The binder covered a largely helical surface of a putative MarR family transcriptional regulator from Rhodococcus, where hydrophobic side chains from two distant stretches of sequence lay among charged ones.

Target sequence: MKYATAGERSVGKSDSGILDASLTTALVRAARMAAAAAEKTLAAENLTLDHWMTLEALASTEGLTMAELRDRTGTPAPTLTRVADKLVSLALIYREVGEDDRRKVRVFLSSRGKSLHKRVAADIRVAEESWLTSKEEVKLREGLRPCAPFR

Starting binder, 66 residues folded into two helices: SPLTEEEKAAIDQDIANLQDGIEILTKKLDKLFAEGSDDYKKIEILSGLLILHQIRLANAKKARAQ

Modelled complex:
């Protein structure tokens, strides 16, 4: 009993870690591994995944309020404000007052923001092709396509 | 409030798409395990996608039943 118990349990580093983690942790780890290519391209622009989540939401829908951005991205409001302010300062997004409600401010991708989004999206697609065939990607995206809250 | 016929059809389509995705992911993972693959990054990514599909499927079925 001494050999198996002592030797195997004393190894400080698990080769996977996933077997000892909650399903939540496993999902977060998978997301971080999947996002690595995007993070590399974003880091060259001094941006993070939180910035990317905003750019992605704006790429799929023309003009969103901050409340709609929070709902789509899941980003806490203080963080989302900081993210939006940086993206505005880099001219990647801009704010406009709505024509039908002057208190309603909407956020939009600029031309520069669209160009950056396209480049990062291309890097993401290249990475995804290493996991799945193009046919499989299309099918999975159909099942996972973004929707209004609680689709 | 009861679901409209359009809402029912949309949810049923979502369920079908999610089930197709689960089948694809399960088959790929089964093959990797049968081959004794040590590509742990790929396995973790595909496993995470499978977990996400199962969560979405459970939610869609709950919404369909309401």
């Amino acid at each position: 009993m001494k050999y198996a118990t002592a030797g195997e349990r004393s190894v400080g580093k698990s080769d996977s870690g996933i077997l000892d983690a909650s399903l939540t942790t496993a999902l977060v780890r998978a997301a971080r591994m999947a996002a690595a290519a995007a993070e590399k391209t974003l880091a060259a622009e001094n941006l993070t995944l939180d910035h990317w989540m905003t750019l992605e939401a704006l790429a799929s829908t023309e003009g969103l309020t901050m409340a709609e951005l929070r709902d789509r991205t899941g980003t806490p409001a203080p963080t989302l404000t900081r993210v939006a302010d940086k993206l505005v300062s880099l001219a990647l997004i801009y704010r406009e007052v709505g024509e039908d409600d002057r208190r309603k401010v909407r956020v939009f991708l600029s031309s520069r923001g669209k160009s950056l989004h396209k480049r990062v999206a291309a890097d993401i697609r290249v990475a995804e092709e290493s996991w799945l065939t193009s046919k499989e990607e299309v099918k999975l995206r159909e099942g996972l396509r973004p929707c209004a809250p609680f689709r | 409030s009861p679901l409209t016929e359009e809402e029912k059809a949309a949810i049923d389509q979502d369920i079908a798409n999610l089930q197709d995705g689960i089948e694809i992911l399960t088959k790929k993972l089964d093959k990797l395990f049968a081959e004794g693959s040590d590509d742990y990054k790929k396995i973790e990514i595909l496993s995470g996608l499978l977990i996400l599909h199962q969560i979405r499927l459970a939610n869609a079925k709950k919404a369909r039943a309401q």

Every structure and binding effect described here was computed, not measured.

## Round 1

Replacing the binder's Lys28 with Arg, Glu44 with Phe and His53 with Phe made predicted association far poorer. No reliable pose emerged. Originally, Glu44 had formed a salt bridge with target Arg29, Lys28 had paired with target Glu136, and His53 had rested on target Leu140 and Leu144.

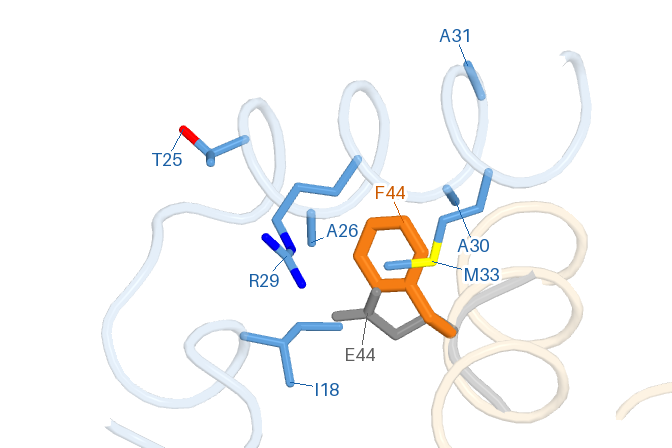
Glu44 to Phe, overlaid on the earlier pose near target Ile18, Arg29 and Met33, with the old side chain gray, the new one orange and target residues blue. These views use one predicted model apiece and draw its polar contacts as dashes; a bond that most other predictions lack is treated as absent in the text.

## Round 2

Lys28 to Arg, His53 to Phe and Lys61 to Arg were a probable wash and were not kept. Arg28 retained the salt bridge and hydrogen-bonded to the target's Trp131 backbone, while Phe53 also reached target Gly143. Contacts lost at binder Asp20 and Ile24 may have offset these gains.

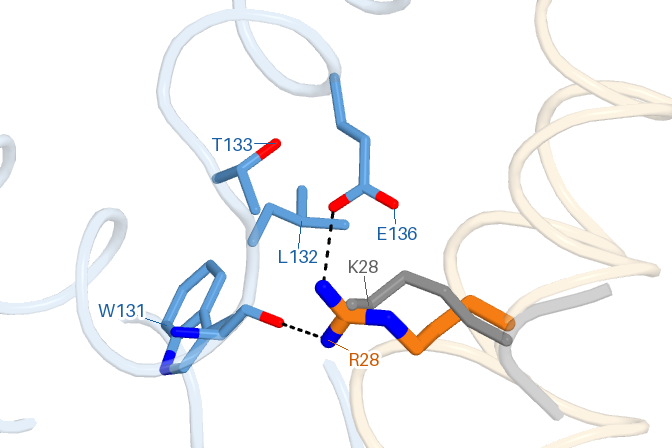
Lys28 to Arg beside target Trp131 and Glu136.

## Round 3

With Ser1 to Asn, Glu44 to Phe and His53 to Phe, the binder was predicted to be far inferior. Again the pose was uncertain. Ser1 had made no stable contact and Phe53 had been tolerated before, so suspicion fell on exchanging Glu44's charge for a ring.

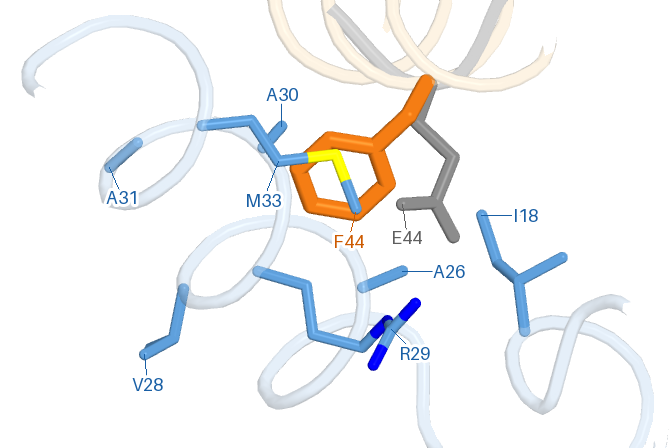
Glu44 to Phe, overlaid on the earlier pose near target Arg29 and Met33.

## Round 4

Glu44 to Phe with Ile51 to Glu weakened predicted binding. No dependable pose was found. The pair removed both the acid facing target Arg29 and the hydrophobic side chain against target Leu27, and either loss could have mattered.

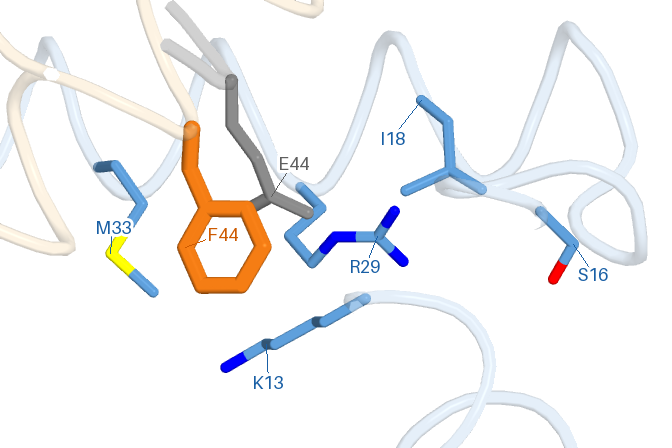
Glu44 to Phe near target Ile18, Arg29 and Met33.

## Round 5

The variant with Glu7 to Asp, Lys42 to Leu, His53 to Phe and Arg56 to Lys gained predicted affinity and became the running best. Leu42 offered target Trp131 a nonpolar partner, and Phe53 spanned target Leu140, Gly143 and Leu144. Lys56 hydrogen-bonded to the target backbone at Arg145, where Arg56 had used Leu144. Binder Asp14 picked up target Cys147 and Ala148, though some packing elsewhere was lost. No single replacement could be credited.

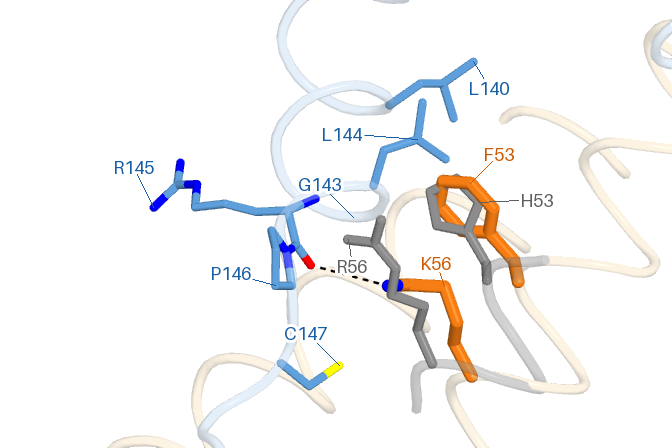
Arg56 to Lys and His53 to Phe beside target Leu140, Gly143, Leu144 and Arg145.

## Round 6

Leu18 to Ile, Asp20 to Gln and Ile24 to Met left computed affinity below the running best. Ile18 still met target Gly143, but neutral Gln20 lost the salt bridge to target Lys139, and Met24 traded Lys139 for target Leu140. The combined retreat from that lysine may have been the cost.

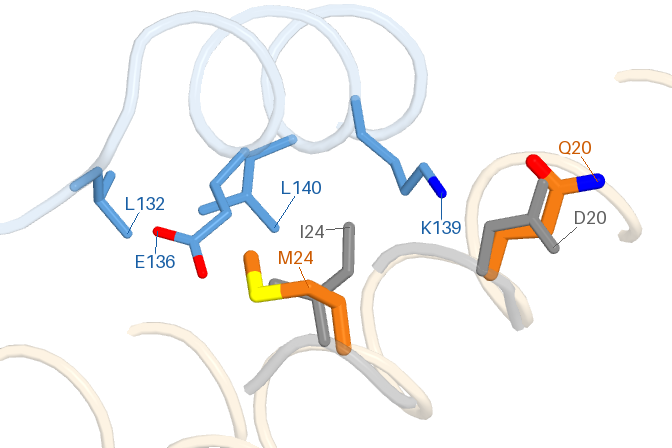
Ile24 to Met and Asp20 to Gln near target Glu136, Lys139 and Leu140.

## Round 7

Phe33 to Asp, Leu46 to Phe and Lys62 to Arg gave better predicted association and were carried forward. Leu46 had only grazed target Leu132, whereas the larger ring lay against both it and target Trp131. That seemed the likeliest benefit, since binder positions 33 and 62 made no lasting contact.

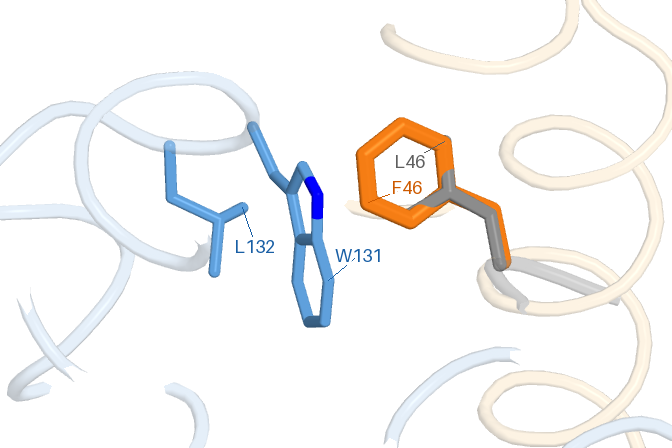
Leu46 to Phe beside target Trp131 and Leu132.

## Round 8

Lys28 to Arg, Ile51 to Glu and Ile55 to Phe were a probable improvement, and all were kept. Arg28 repeated the contacts that lysine was by then making. Glu51 gave up packing against target Leu23 and Leu27, but Phe55 settled onto Leu23 and binder Leu52 onto Leu27, apparently taking over the job.

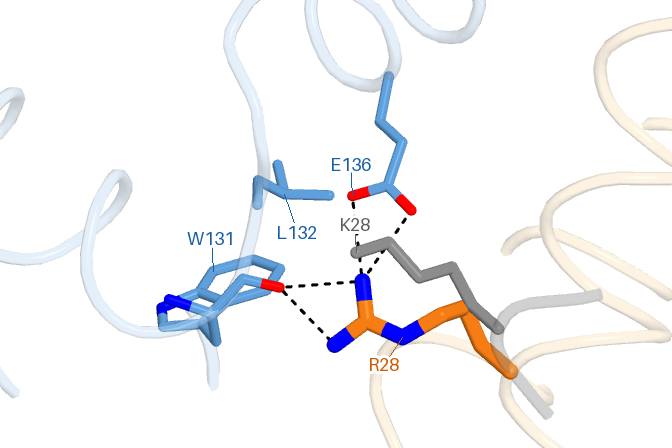
Lys28 to Arg beside target Trp131 and Glu136.

## Round 9

With Lys41 to His, Phe53 to Tyr and Gln54 to Ser, the modelled binder was inferior. His41 stayed on target Met33, Tyr53 added a hydrogen bond to the target's Leu140 backbone, and Ser54 fell short of target Ala4 and Thr5. Perhaps burying a hydroxyl among leucines cost more than its bond repaid.

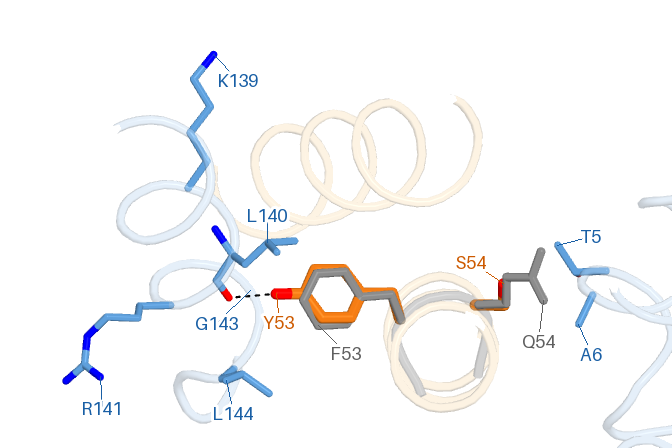
Phe53 to Tyr and Gln54 to Ser with target Thr5, Ala6, Leu140 and Leu144.

## Round 10

Ile22 to Val with Phe46 to Pro greatly weakened predicted binding. Binder position 22 stayed off the interface and Pro46 still touched target Trp131, so the contacts explained little. Proline lacks the backbone NH that a helix needs and may have distorted the second helix.

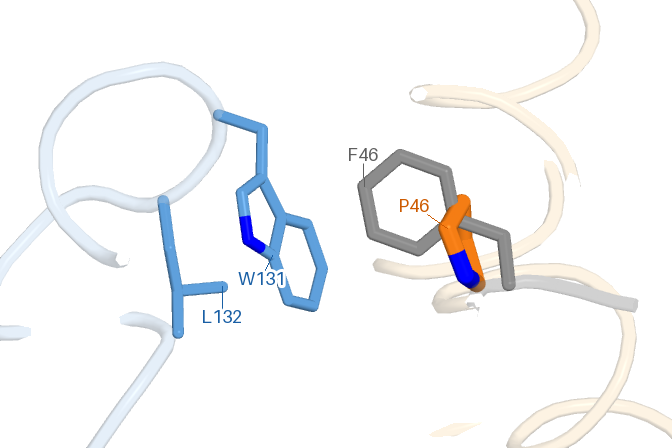
Phe46 to Pro beside target Trp131 and Leu132.

## Round 11

The variant with Lys41 to Met, Leu42 to Lys and Phe46 to Tyr roughly kept its computed affinity and was set aside. Met41 reached target Trp131, while Lys42 and Tyr46 hydrogen-bonded to the target backbone at Ser130 and Trp131, respectively. Binder Arg28 lost its own bond to Trp131, suggesting a reshuffle with little net gain.

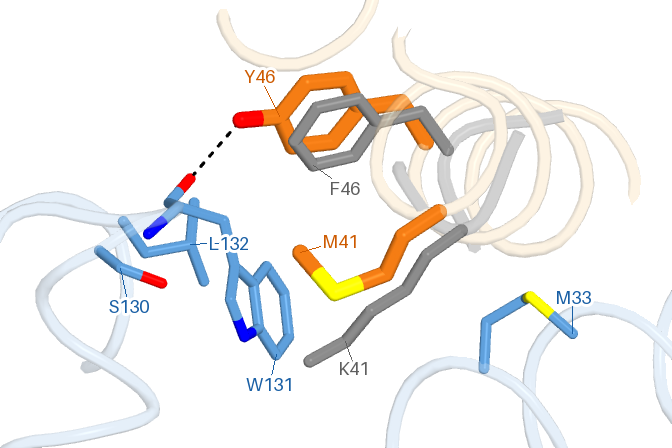
Lys41 to Met and Phe46 to Tyr near target Met33, Ser130 and Trp131.

## Round 12

Asp20 to Glu with Glu44 to Phe raised predicted affinity, making a new running best. The longer Glu20 kept its salt bridge to target Lys139 and added packing, despite approaching the like-charged target Glu142. Phe44 covered target Ile18 as well as Arg29 and Met33.

Why had the same ring accompanied losses earlier? By now Glu44 no longer formed a salt bridge with Arg29, so replacing it plausibly sacrificed less. A replacement's value can depend on the surrounding design.

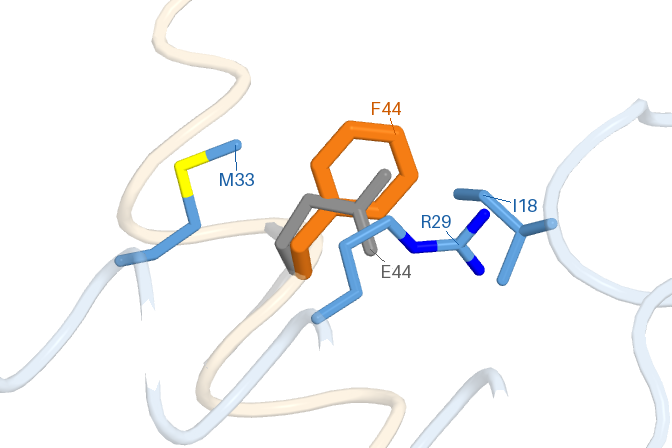
Glu44 to Phe beside target Ile18, Arg29 and Met33.

## Round 13

With Glu20 to Ala and Lys41 to Arg, predicted association was about unchanged, and the running best stood. Ala20 lost both the attraction to target Lys139 and the likely repulsion from target Glu142, while Arg41 hydrogen-bonded to the target's Met33 backbone. The salt bridge thus appeared dispensable here.

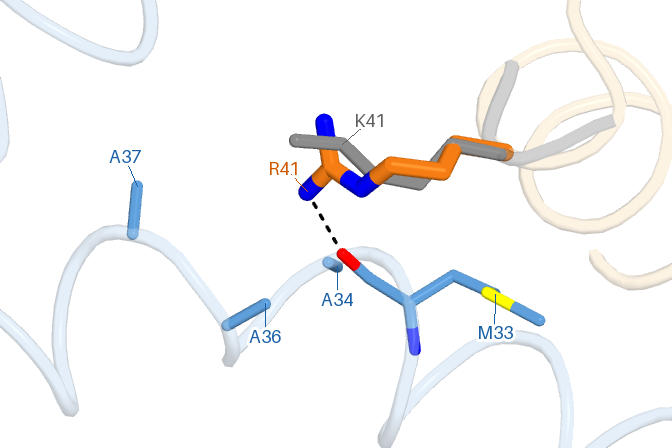
Lys41 to Arg near target Met33 and Ala34.

## Round 14

Asp7 to Glu, Arg28 to Gln, Leu42 to Val and Glu51 to Ser were a probable severe impairment. The pose shifted. Gln28 made only a hydrogen bond to target Glu136, losing the salt bridge and the bond to target Trp131, which Val42 still touched. Ser51 brushed only target Leu23, whereas Glu51 had also skimmed target Arg9, Ile18 and Ala26.

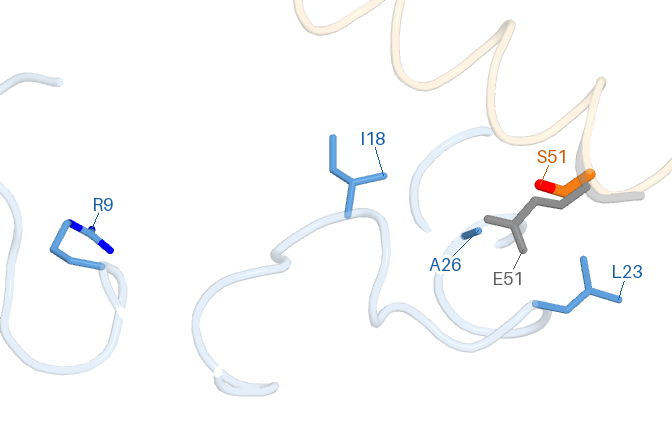
Glu51 to Ser near target Arg9, Ile18, Leu23 and Ala26.

## Round 15

With Leu18 to Ile, Ile24 to Met, Arg28 to Leu and Gly48 to Gln, the binder was predicted to be far inferior. Its placement was uncertain. Leucine could not reproduce Arg28's polar bonds, and glutamine may have crowded the spot where Gly48 had lain close to target Ala26, Leu27 and Ala30.

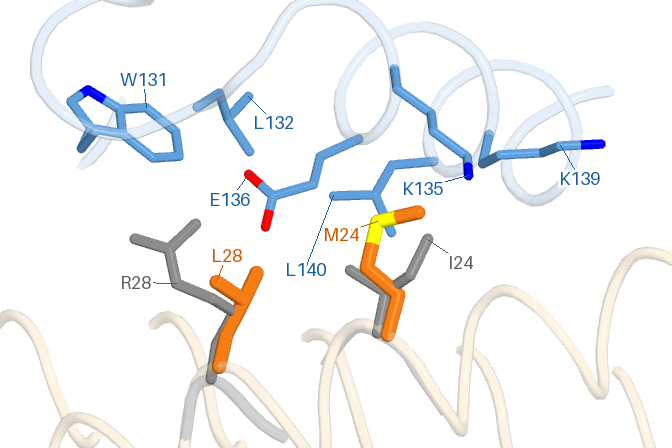
Ile24 to Met and Arg28 to Leu, overlaid on the earlier pose near target Trp131, Glu136 and Lys139.

## Round 16

Asp14 to Val with Ala63 to Pro sharply weakened modelled binding. Val14 still met target Cys147 but lost the hydrogen bond to the target's Ala148 backbone, and binder Gln54 lost its bond to target Ala4. Pro63 lay off the interface but may have disturbed its helix.

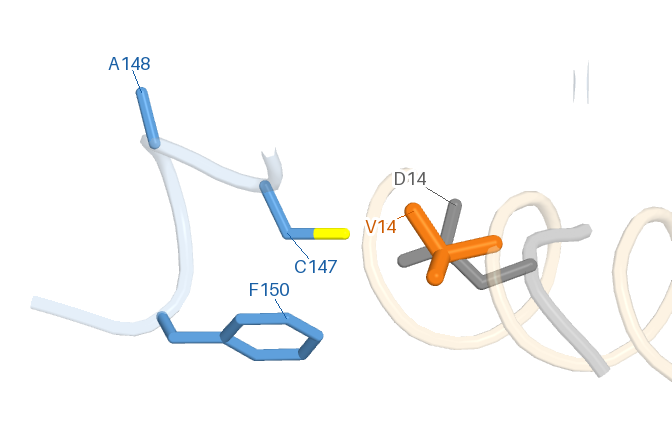
Asp14 to Val beside target Cys147 and Ala148.

## Round 17

The variant with Asp7 to Glu and Glu51 to Ile lost much of its predicted affinity. The pose moved, and binder Phe44, Leu50 and Leu52 lost touch with target Ile18, Tyr3 and Leu27, respectively. Glu51's faint contacts hardly explained this, although attraction to target Arg9 might have steadied the pose. Round 14 also changed both positions, so Asp7, though off the interface, could not be ruled out.

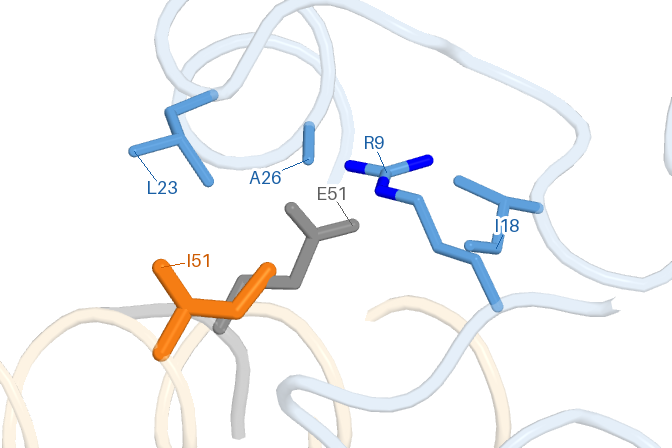
Glu51 to Ile near target Arg9, Ile18, Leu23 and Ala26.

## What the predictions favored

The overall best came from round 12 and combined the replacements of rounds 5, 7, 8 and 12. It was predicted to bind far better than the start, with a confidently modelled interface.

Final binder: SPLTEEDKAAIDQDIANLQEGIEILTKRLDKLDAEGSDDYKLIFIFSGLLELFQFKLANAKRARAQ

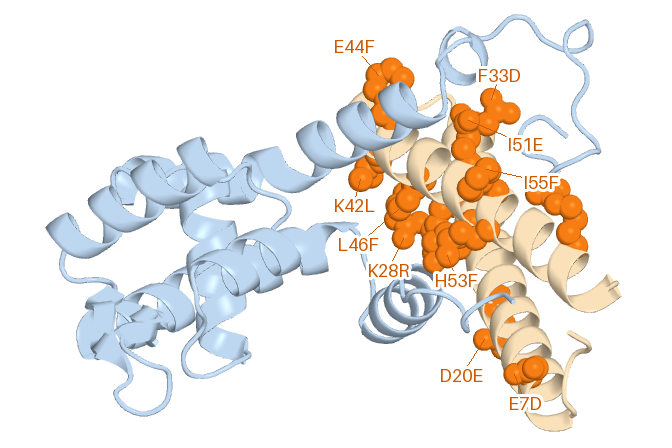
The final complex, with the target pale blue, the binder pale orange and side chains that differ from the start as orange spheres.

The predictions favored a hydrophobic face on the binder's second helix: Phe46 against target Trp131, Phe53 against target Leu140 and Leu144, Phe55 against target Leu23, and the unchanged Ile45 across target Met33 and Trp131. Phe44 suited target Ile18 and Met33, but only in the later design.

Around that face, they favored polar partners: Arg or Lys at binder position 28 for target Glu136, and Asp14 and Lys56 for the target backbone from Gly143 to Ala148. Keeping Glu51 and Asp7 together also looked prudent, while binder positions 20, 41 and 42 allowed some latitude.

Since replacements always came in groups, the warnings remained inferences. The predictions argued against proline within the helices, a neutral residue at binder position 28, bulk at 48, and removing Glu44 while it still paired with target Arg29.